Side-chain swaps in a minibinder against an anti-sigma factor antagonist

The starting design is a helical minibinder of 88 residues, set against an anti-sigma factor antagonist from Micromonosporaceae. All the structures described here, and all the changes in binding, come from computation rather than experiment.

Target sequence: MTAANRITVTVERGSEVVRLHGDVDHVNADQVEREVLTATRAAASVVVDLSAVTFLDSAGLRCLDRLVAAFTKRQAQVRVVAPEDGVVRFTLDLIGFLPETLASTLDEALRGLGH

Starting binder: RFTFEMMREFREYLYDLMDKIVRLFEENPDLTVEELLEELKESVEKLDFDDLDDDFDEDEWKDYLFERAEKFIPIFFKKRRRRRRRRR

Folding the sequences together gives this model.
Amino acid sequence: MTAANRITVTVERGSEVVRLHGDVDHVNADQVEREVLTATRAAASVVVDLSAVTFLDSAGLRCLDRLVAAFTKRQAQVRVVAPEDGVVRFTLDLIGFLPETLASTLDEALRGLGH
Amino acid sequence: RFTFEMMREFREYLYDLMDKIVRLFEENPDLTVEELLEELKESVEKLDFDDLDDDFDEDEWKDYLFERAEKFIPIFFKKRRRRRRRRR
Repeated sequence: MTAANRITVTVERGSEVVRLHGDVDHVNADQVEREVLTATRAAASVVVDLSAVTFLDSAGLRCLDRLVAAFTKRQAQVRVVAPEDGVVRFTLDLIGFLPETLASTLDEALRGLGH
Repeated sequence: RFTFEMMREFREYLYDLMDKIVRLFEENPDLTVEELLEELKESVEKLDFDDLDDDFDEDEWKDYLFERAEKFIPIFFKKRRRRRRRRR
């Protein structure tokens, strides 16, 4: 299996920005969770950017719940980016995913973190 | 009255219903949307909310769960149709 560039990590205005790509589902959700938590181990604030995510099943949604819970336990601030007109945003709105963490753009998320 | 923990628990019920929809599609490829809705309604009616306080309206929450879960059906139908087009 060829390693995919599924997770991209950058630093923007003092926050770690973790961008996910493609589907997050039962095949890969556990690995995505481990990689995100490892990449953000020292972060005081994190943006999980879903702009390049194409589909989330229940395992992907559980992954997001566990990520936010883990960041909260670490006392790290977290925002989740999901553009308003996509199927991912529709899904997150439908399940009532933590509306105070949601942002429509990376800039909005960074402003919510105090930047 | 919704707490963060109550909302977290209700998302888990929704996730279980999403899993049910996927299993029904995989096990019964000829199911209609109407048949899926009947199976989904039965699954919701059987739910038991053992750890809820006296103010909790079980029927209201079953309606809430069904209303949200049924909206996943078109999403999974669309994804399933793409898989069928790629086969052979």

The binder meets the target with its first and third helices. On helix 1, Tyr15 lies against the target's Leu61, Arg62, Asp65 and Ile95 and hydrogen-bonds to Asp65. Around it, the binder's Arg11 forms a salt bridge with Asp65, while Glu12, Asp16 and Asp19 pair with Arg62. The binder's Leu14 rests on Ile95, and its Met18 on Asp57, Ser58 and Leu61.

On helix 3, Arg68, Lys71, Phe72, Ile75 and Phe76 cover a largely hydrophobic patch made of the target's Phe55, Val87, Phe90, Thr91, Leu94 and Ile95. Further along, the binder's Lys79 reaches the target's Asp23.

Each step makes swaps in the binder and is compared with the baseline, the best design up to that point.

Step 1. With Arg68Gln and Ile75Pro, the modelled interface deteriorates sharply. Ile75 packed against the target's Phe55, Val87 and Phe90, whereas proline reaches only Phe90. Gln68 trades packing on the target's Leu94 for a hydrogen bond to its backbone, and the binder's Lys79 loses its salt bridge. Proline has no backbone NH to donate within a helix, so distortion of helix 3 is a plausible cause, although the swaps are not tested separately.

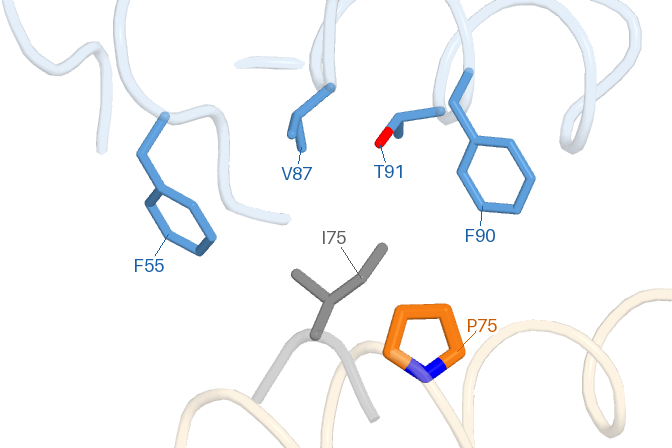
Ile75Pro beside the target's Phe55, Val87, Phe90 and Thr91, with the old side chain in gray, the new one in orange and target residues in blue. Dashes in these pictures mark polar contacts in a single prediction; the discussion ignores those that don't recur across predictions.

Step 2. Asp19Glu with Arg68Pro gives a much poorer predicted binder. Glu19 keeps the salt bridge to the target's Arg62 but drops the hydrogen bond to Ser58. Pro68 still touches the target's Leu94, yet the binder's Ile75 slips off Val87, and helix 1 gains contacts with the target loop from Gly96 to Leu98. A proline in helix 3 may again be disturbing the fit. The starting design remains the baseline.

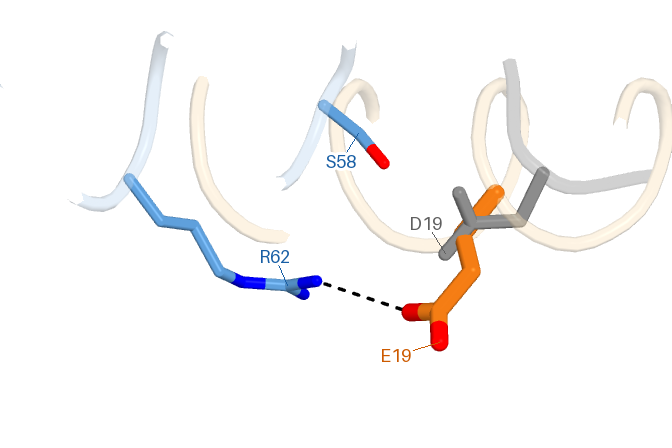
Asp19Glu with the target's Ser58 and Arg62.

Step 3. The predicted effect of Lys79His and Arg83Lys is positive. Lys79 both packed on the target's Phe55 and paired with Asp23. Now His79 does the packing, while Lys83 takes up the salt bridge from a position that had no steady contact. The division of labour may help, since a flat ring suits an aromatic neighbour and a flexible lysine suits a carboxylate. Both swaps enter the baseline.

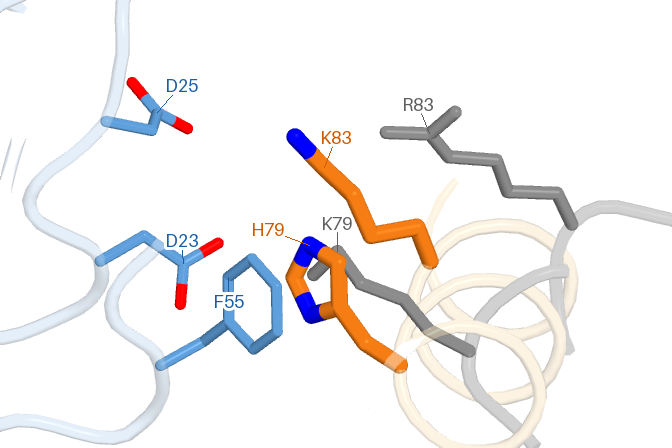
Lys79His and Arg83Lys near the target's Asp23, Asp25 and Phe55.

Step 4. Phe72Trp and Phe76Tyr are introduced together, and the modelled interface improves. In the baseline from step 3, Phe72 has shifted onto the target's Phe55, and Phe76 has no steady contact. The larger ring of Trp72 keeps Phe55 and extends to Asp57, while Tyr76 only grazes Phe55. Broader coverage of this target loop is a reasonable explanation, though the gain belongs to the pair. Both swaps are carried forward.

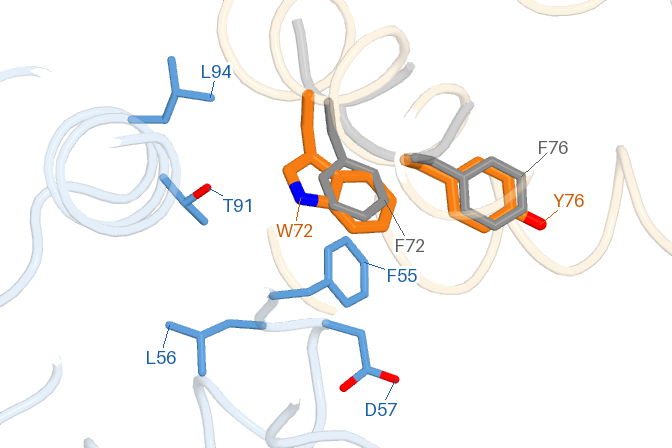
Phe72Trp and Phe76Tyr with the target's Phe55, Leu56, Asp57, Thr91 and Leu94.

Step 5. For Arg68Met with His79Ile, the predicted effect is strongly negative. In the baseline, Arg68 both packs on the target's Leu94 and hydrogen-bonds to its backbone. Methionine keeps only the packing, although the binder's Tyr64 picks up the bond. Ile79 still meets the target's Phe55, but the binder's Ile75 loses that contact and Trp72 leaves Asp57. A looser fit around Phe55 may contribute, but the contacts hardly account for so large a decline.

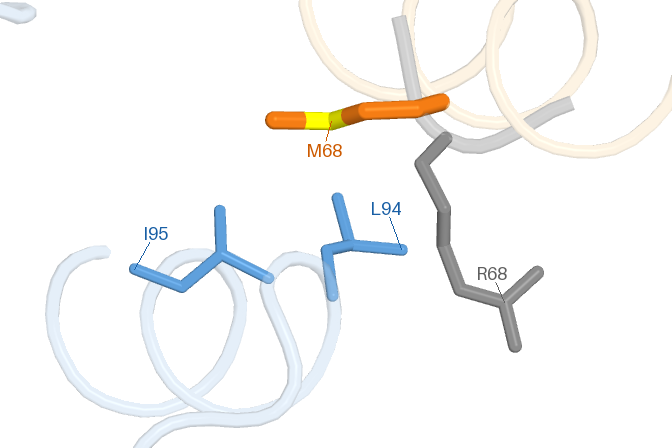
Arg68Met beside the target's Leu94 and Ile95.

Step 6. Tyr64Trp and Lys71Val leave predicted binding about where it was. Trp64 reaches the target's Ile95, where tyrosine had no steady contact, and Val71 adds Phe90 to the Leu94 contact that lysine made. Meanwhile the binder's Met18 comes off Asp57 and its Ile75 comes off Phe55. The gains and losses may cancel, and neither swap is kept.

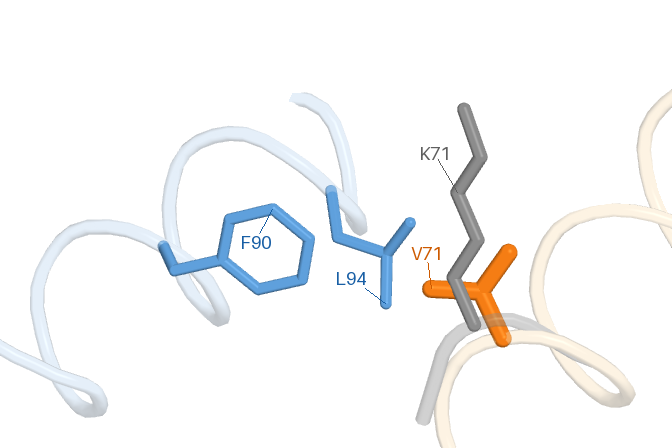
Lys71Val against the target's Phe90 and Leu94.

Step 7. The design carrying Tyr15His and Arg68Thr is a far poorer predicted binder. Tyr15 in the baseline spans the target's Ser58, Leu61, Arg62, Asp65 and Ile95. The smaller histidine still hydrogen-bonds to Asp65 and packs on Leu61 and Arg62, but loses the rest. Thr68 scarcely reaches the target's Leu94, whose backbone bonds to the binder's Tyr64 instead. Packing thins on both helices, and either loss could matter.

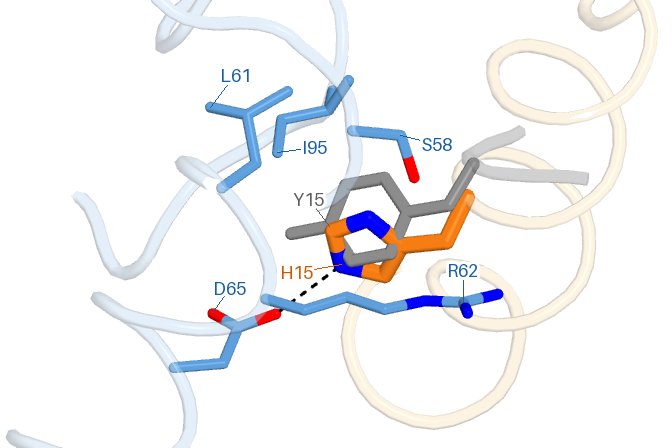
Tyr15His among the target's Ser58, Leu61, Arg62, Asp65 and Ile95.

Step 8. Met6Glu and Glu26Asp have an essentially neutral predicted effect. Both positions are on helix 1, and neither makes steady contact with the target before or after the swap, which probably explains the indifference. The baseline stands.

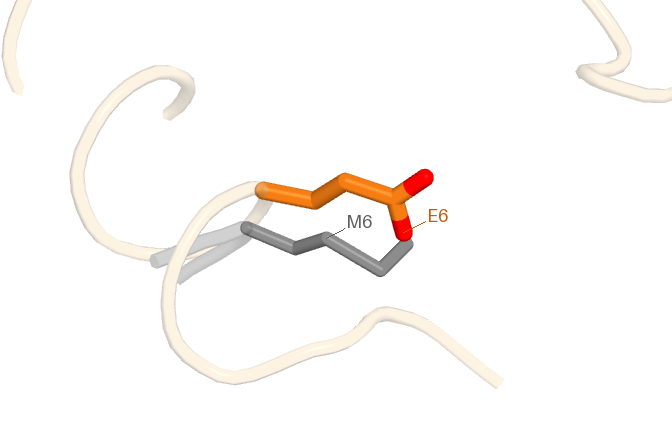
Met6Glu, with no target residue near enough to be drawn.

Step 9. When Tyr15Ile is combined with Asp16Ile, the modelled interface deteriorates. Ile15 retains most of the tyrosine's packing but has no hydroxyl to offer the target's Asp65. Ile16 merely brushes the target's Arg62, where aspartate formed a salt bridge, and the binder's Glu12 loses its bridge to Arg62 too. Hydrocarbon side chains seem a poor substitute for polar partners along this charged stretch of target helix.

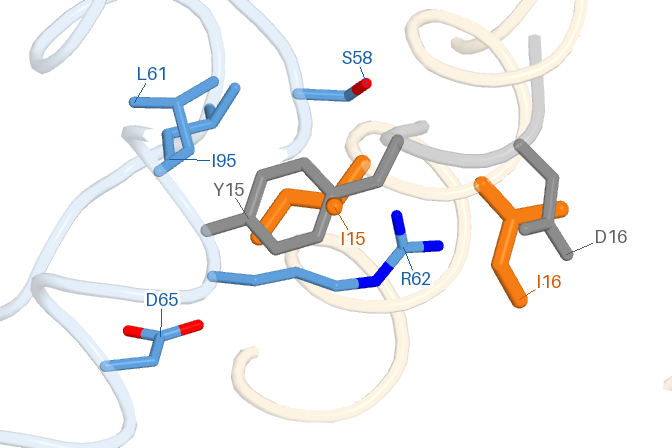
Tyr15Ile and Asp16Ile facing the target's Ser58, Leu61, Arg62, Asp65 and Ile95.

Step 10. Leu14Ala with Tyr15His has a large negative predicted effect. Ala14 still touches the target's Ile95, though with much less side chain than leucine. His15 hydrogen-bonds to the target's Ser58 and Asp65 but, as in step 7, fails to reach Ile95. The added hydrogen bond does not rescue the design, which suggests that hydrophobic cover over Ile95 is worth more.

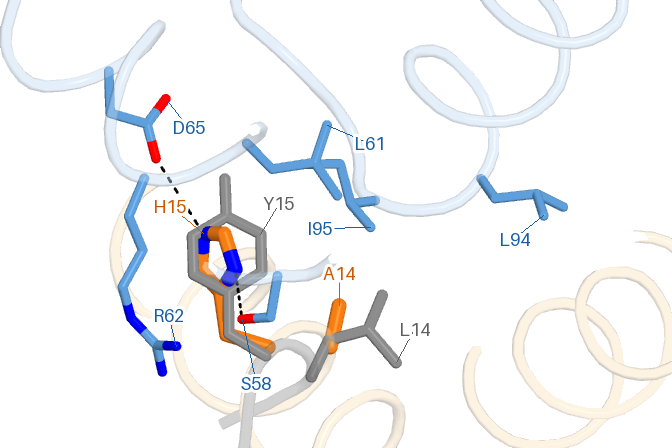
Leu14Ala and Tyr15His with the target's Ser58, Leu61, Arg62, Asp65, Leu94 and Ile95.

Step 11. Arg11Gln and Tyr15Ala yield a poorer predicted binder. Gln11 gives up the salt bridge to the target's Asp65 and bonds to the backbone of Ile95 and Gly96, while the binder's Arg8 takes over the bridge. Ala15 makes only glancing contacts where the tyrosine ring lay, and that vacancy is the likelier cost. The contacts do not settle why the decline is milder than in the histidine designs, though the accompanying swaps differ.

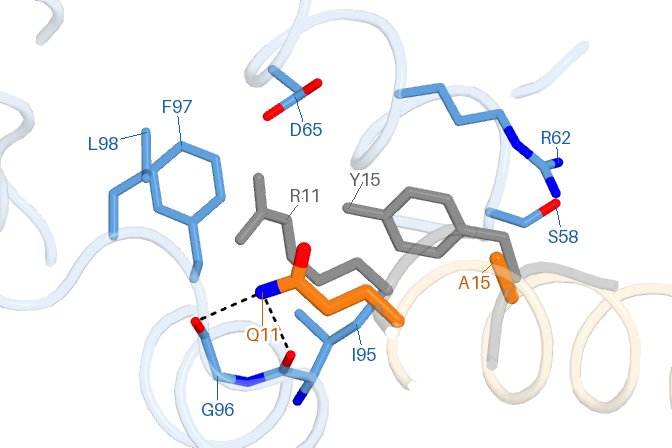
Arg11Gln and Tyr15Ala near the target's Ser58, Arg62, Asp65, Ile95, Gly96, Phe97 and Leu98.

Step 12. After Asp19Asn and Arg88Ile, the modelled interface is neither better nor worse to any clear degree. Neutral Asn19 loses the salt bridge to the target's Arg62 and the hydrogen bond to Ser58, which it now only skims. Position 88, at the binder's tip, has no steady contact in either form. The charge at 19 appears dispensable, perhaps because the binder's Glu12 and Asp16 also serve Arg62. The swaps are not adopted.

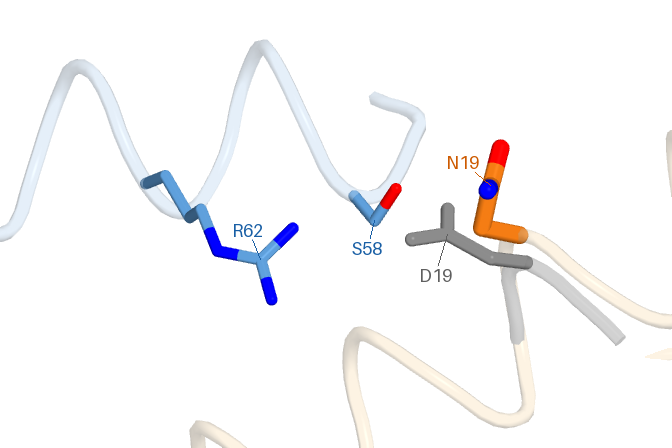
Asp19Asn beside the target's Ser58 and Arg62.

Step 13. Trp72Ile together with Ile75Phe makes the modelled interface deteriorate severely. Ile72 abandons the target's Phe55 and Asp57 for Leu94. Phe75 keeps Val87 and Phe90 but also loses Phe55. The binder's Tyr76 settles onto Phe55, apparently without making up the loss. Exchanging the aromatic and branched side chains preserves the hydrophobic character of helix 3, so their placement seems to matter as much as their greasiness.

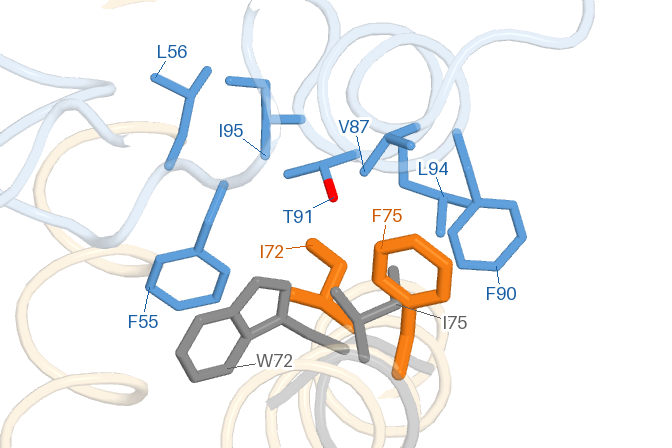
Trp72Ile and Ile75Phe with the target's Phe55, Leu56, Val87, Phe90, Thr91, Leu94 and Ile95.

Step 14. The predicted effect of Ile75Thr and Lys83Arg is negligible. Threonine, branched like isoleucine but smaller, holds on to the target's Phe55 and Val87 while losing Phe90. Arg83 keeps the salt bridge to the target's Asp23 and extends it to Asp25. The extra charge pairing may offset the reduced packing, or both swaps may be mild. The baseline is unchanged.

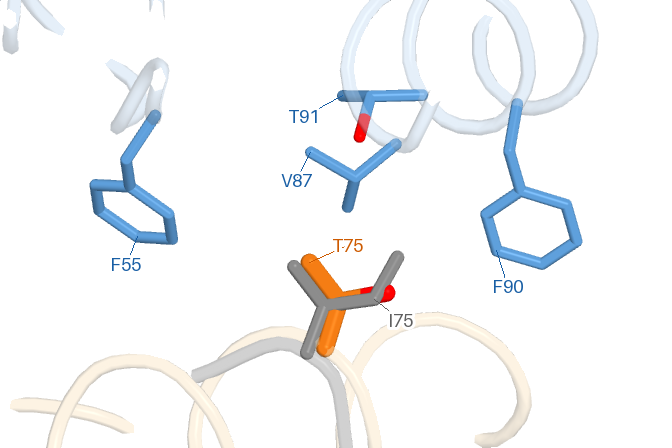
Ile75Thr next to the target's Phe55, Val87, Phe90 and Thr91.

Step 15. Phe10Tyr and Leu14Pro produce a much poorer predicted binder. Phe10 lightly touched the target's Leu94 and Ile95, and Tyr10 has no steady contact. Pro14 retains only a trace of leucine's packing on Ile95, and the binder's Arg11 stops packing there as well. The proline probably both strains helix 1 and uncovers Ile95, although a contribution from Tyr10 cannot be excluded.

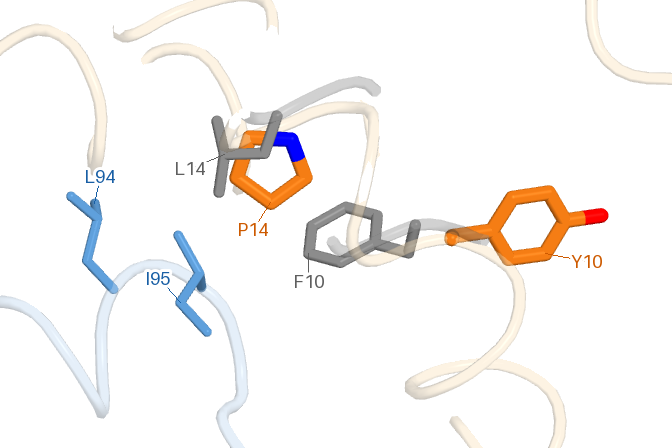
Phe10Tyr and Leu14Pro near the target's Leu94 and Ile95.

Step 16. With Glu12Met and Asp19Glu, the modelled interface holds roughly steady. Glu12 paired with the target's Arg62 but also sat close to the like charge of Asp65, so methionine removes an attraction and a repulsion together. Glu19 reproduces the aspartate's bonds to Ser58 and Arg62. Its tolerance here points to Pro68 as the likelier trouble in step 2. Neither swap is retained.

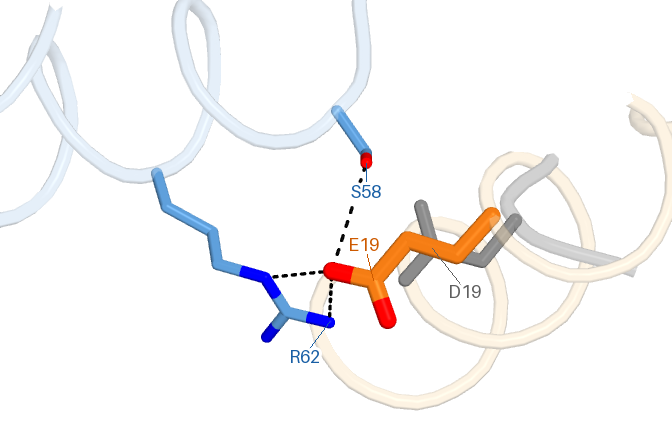
Asp19Glu facing the target's Ser58 and Arg62.

Step 17. Arg11Ile with Arg68Val is about as good a predicted binder as the baseline. Ile11 and Val68 keep the packing on the target's Ile95 and Leu94 respectively, but neither can make its arginine's polar bond. Binder neighbours fill in, with Arg8 pairing with Asp65 and Tyr64 bonding to the Leu94 backbone. Neither arginine therefore looks essential, and the loss of Arg68's hydrogen bond is unlikely by itself to explain steps 5 and 7. The baseline keeps both arginines.

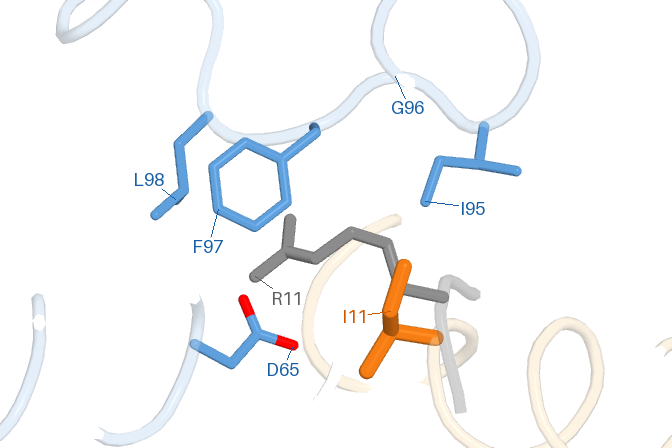
Arg11Ile with the target's Asp65, Ile95, Gly96, Phe97 and Leu98.

Step 18. Pairing Tyr15Ser with Arg68Val has a strongly negative predicted effect. Val68 behaves as in step 17, packing on the target's Leu94 while the binder's Tyr64 supplies the hydrogen bond. Ser15 has a hydroxyl but is too short to replace tyrosine at Asp65, and it makes only faint contact with Ser58 and Arg62. Since Val68 was tolerated before, the missing tyrosine is the probable cause.

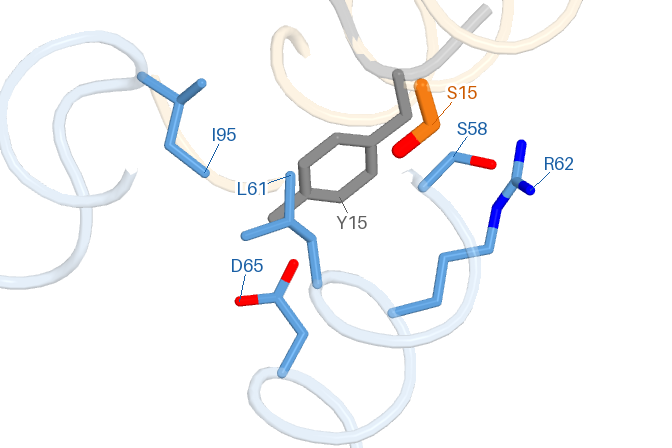
Tyr15Ser among the target's Ser58, Leu61, Arg62, Asp65 and Ile95.

Step 19. Under Arg11Tyr and Glu12Asp, the modelled interface deteriorates. Tyr11 bonds to the backbone of the target's Gly96, giving up both the Asp65 salt bridge and the packing on Ile95. The shorter Asp12 falls almost out of reach of Arg62, and the binder's Tyr15 stops packing on Asp65. Unlike in step 17, Arg8 does not take over the salt bridge, which may explain the difference.

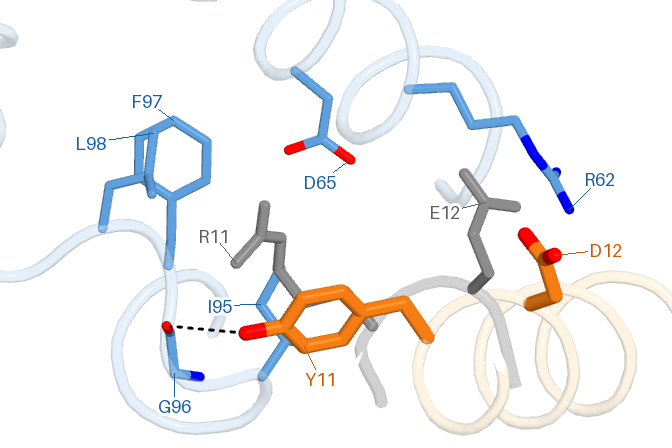
Arg11Tyr and Glu12Asp near the target's Arg62, Asp65, Ile95, Gly96, Phe97 and Leu98.

The best design overall is the one from step 4, which carries Phe72Trp, Phe76Tyr, Lys79His and Arg83Lys. It is a better predicted binder than the starting design, and its interface is modelled with confidence.

Final binder: RFTFEMMREFREYLYDLMDKIVRLFEENPDLTVEELLEELKESVEKLDFDDLDDDFDEDEWKDYLFERAEKWIPIYFKHRRRKRRRRR

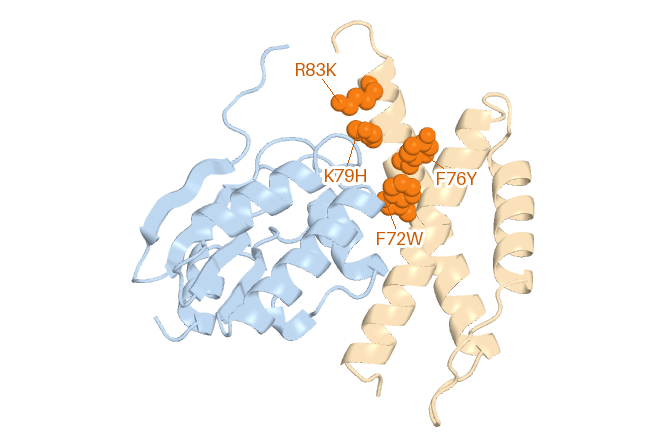
The whole final complex, with the target in pale blue, the binder in pale orange and the side chains that differ from the start as orange spheres.

On helix 1, the predictions favor tyrosine at binder position 15, where a long ring can cover the target's Leu61, Arg62 and Ile95 while its hydroxyl reaches Asp65. Every design with histidine, isoleucine, alanine or serine there is a poorer predicted binder. They also favor keeping leucine at 14 against Ile95, a positive partner for Asp65 from position 11 or 8, and acidic side chains around Arg62, although the charge at either 12 or 19 can be spared.

On helix 3, the predictions favor building around the target's Phe55, with tryptophan at 72 accompanied by tyrosine at 76, a branched residue such as isoleucine at 75, and histidine at 79. Lysine or arginine at 83 suits the target's Asp23. Position 68 packs on Leu94 and can do so with arginine or, in at least one setting, valine. The changes to avoid are proline in either contact helix, loss of Tyr15, and exchanging the aromatic and branched side chains at 72 and 75.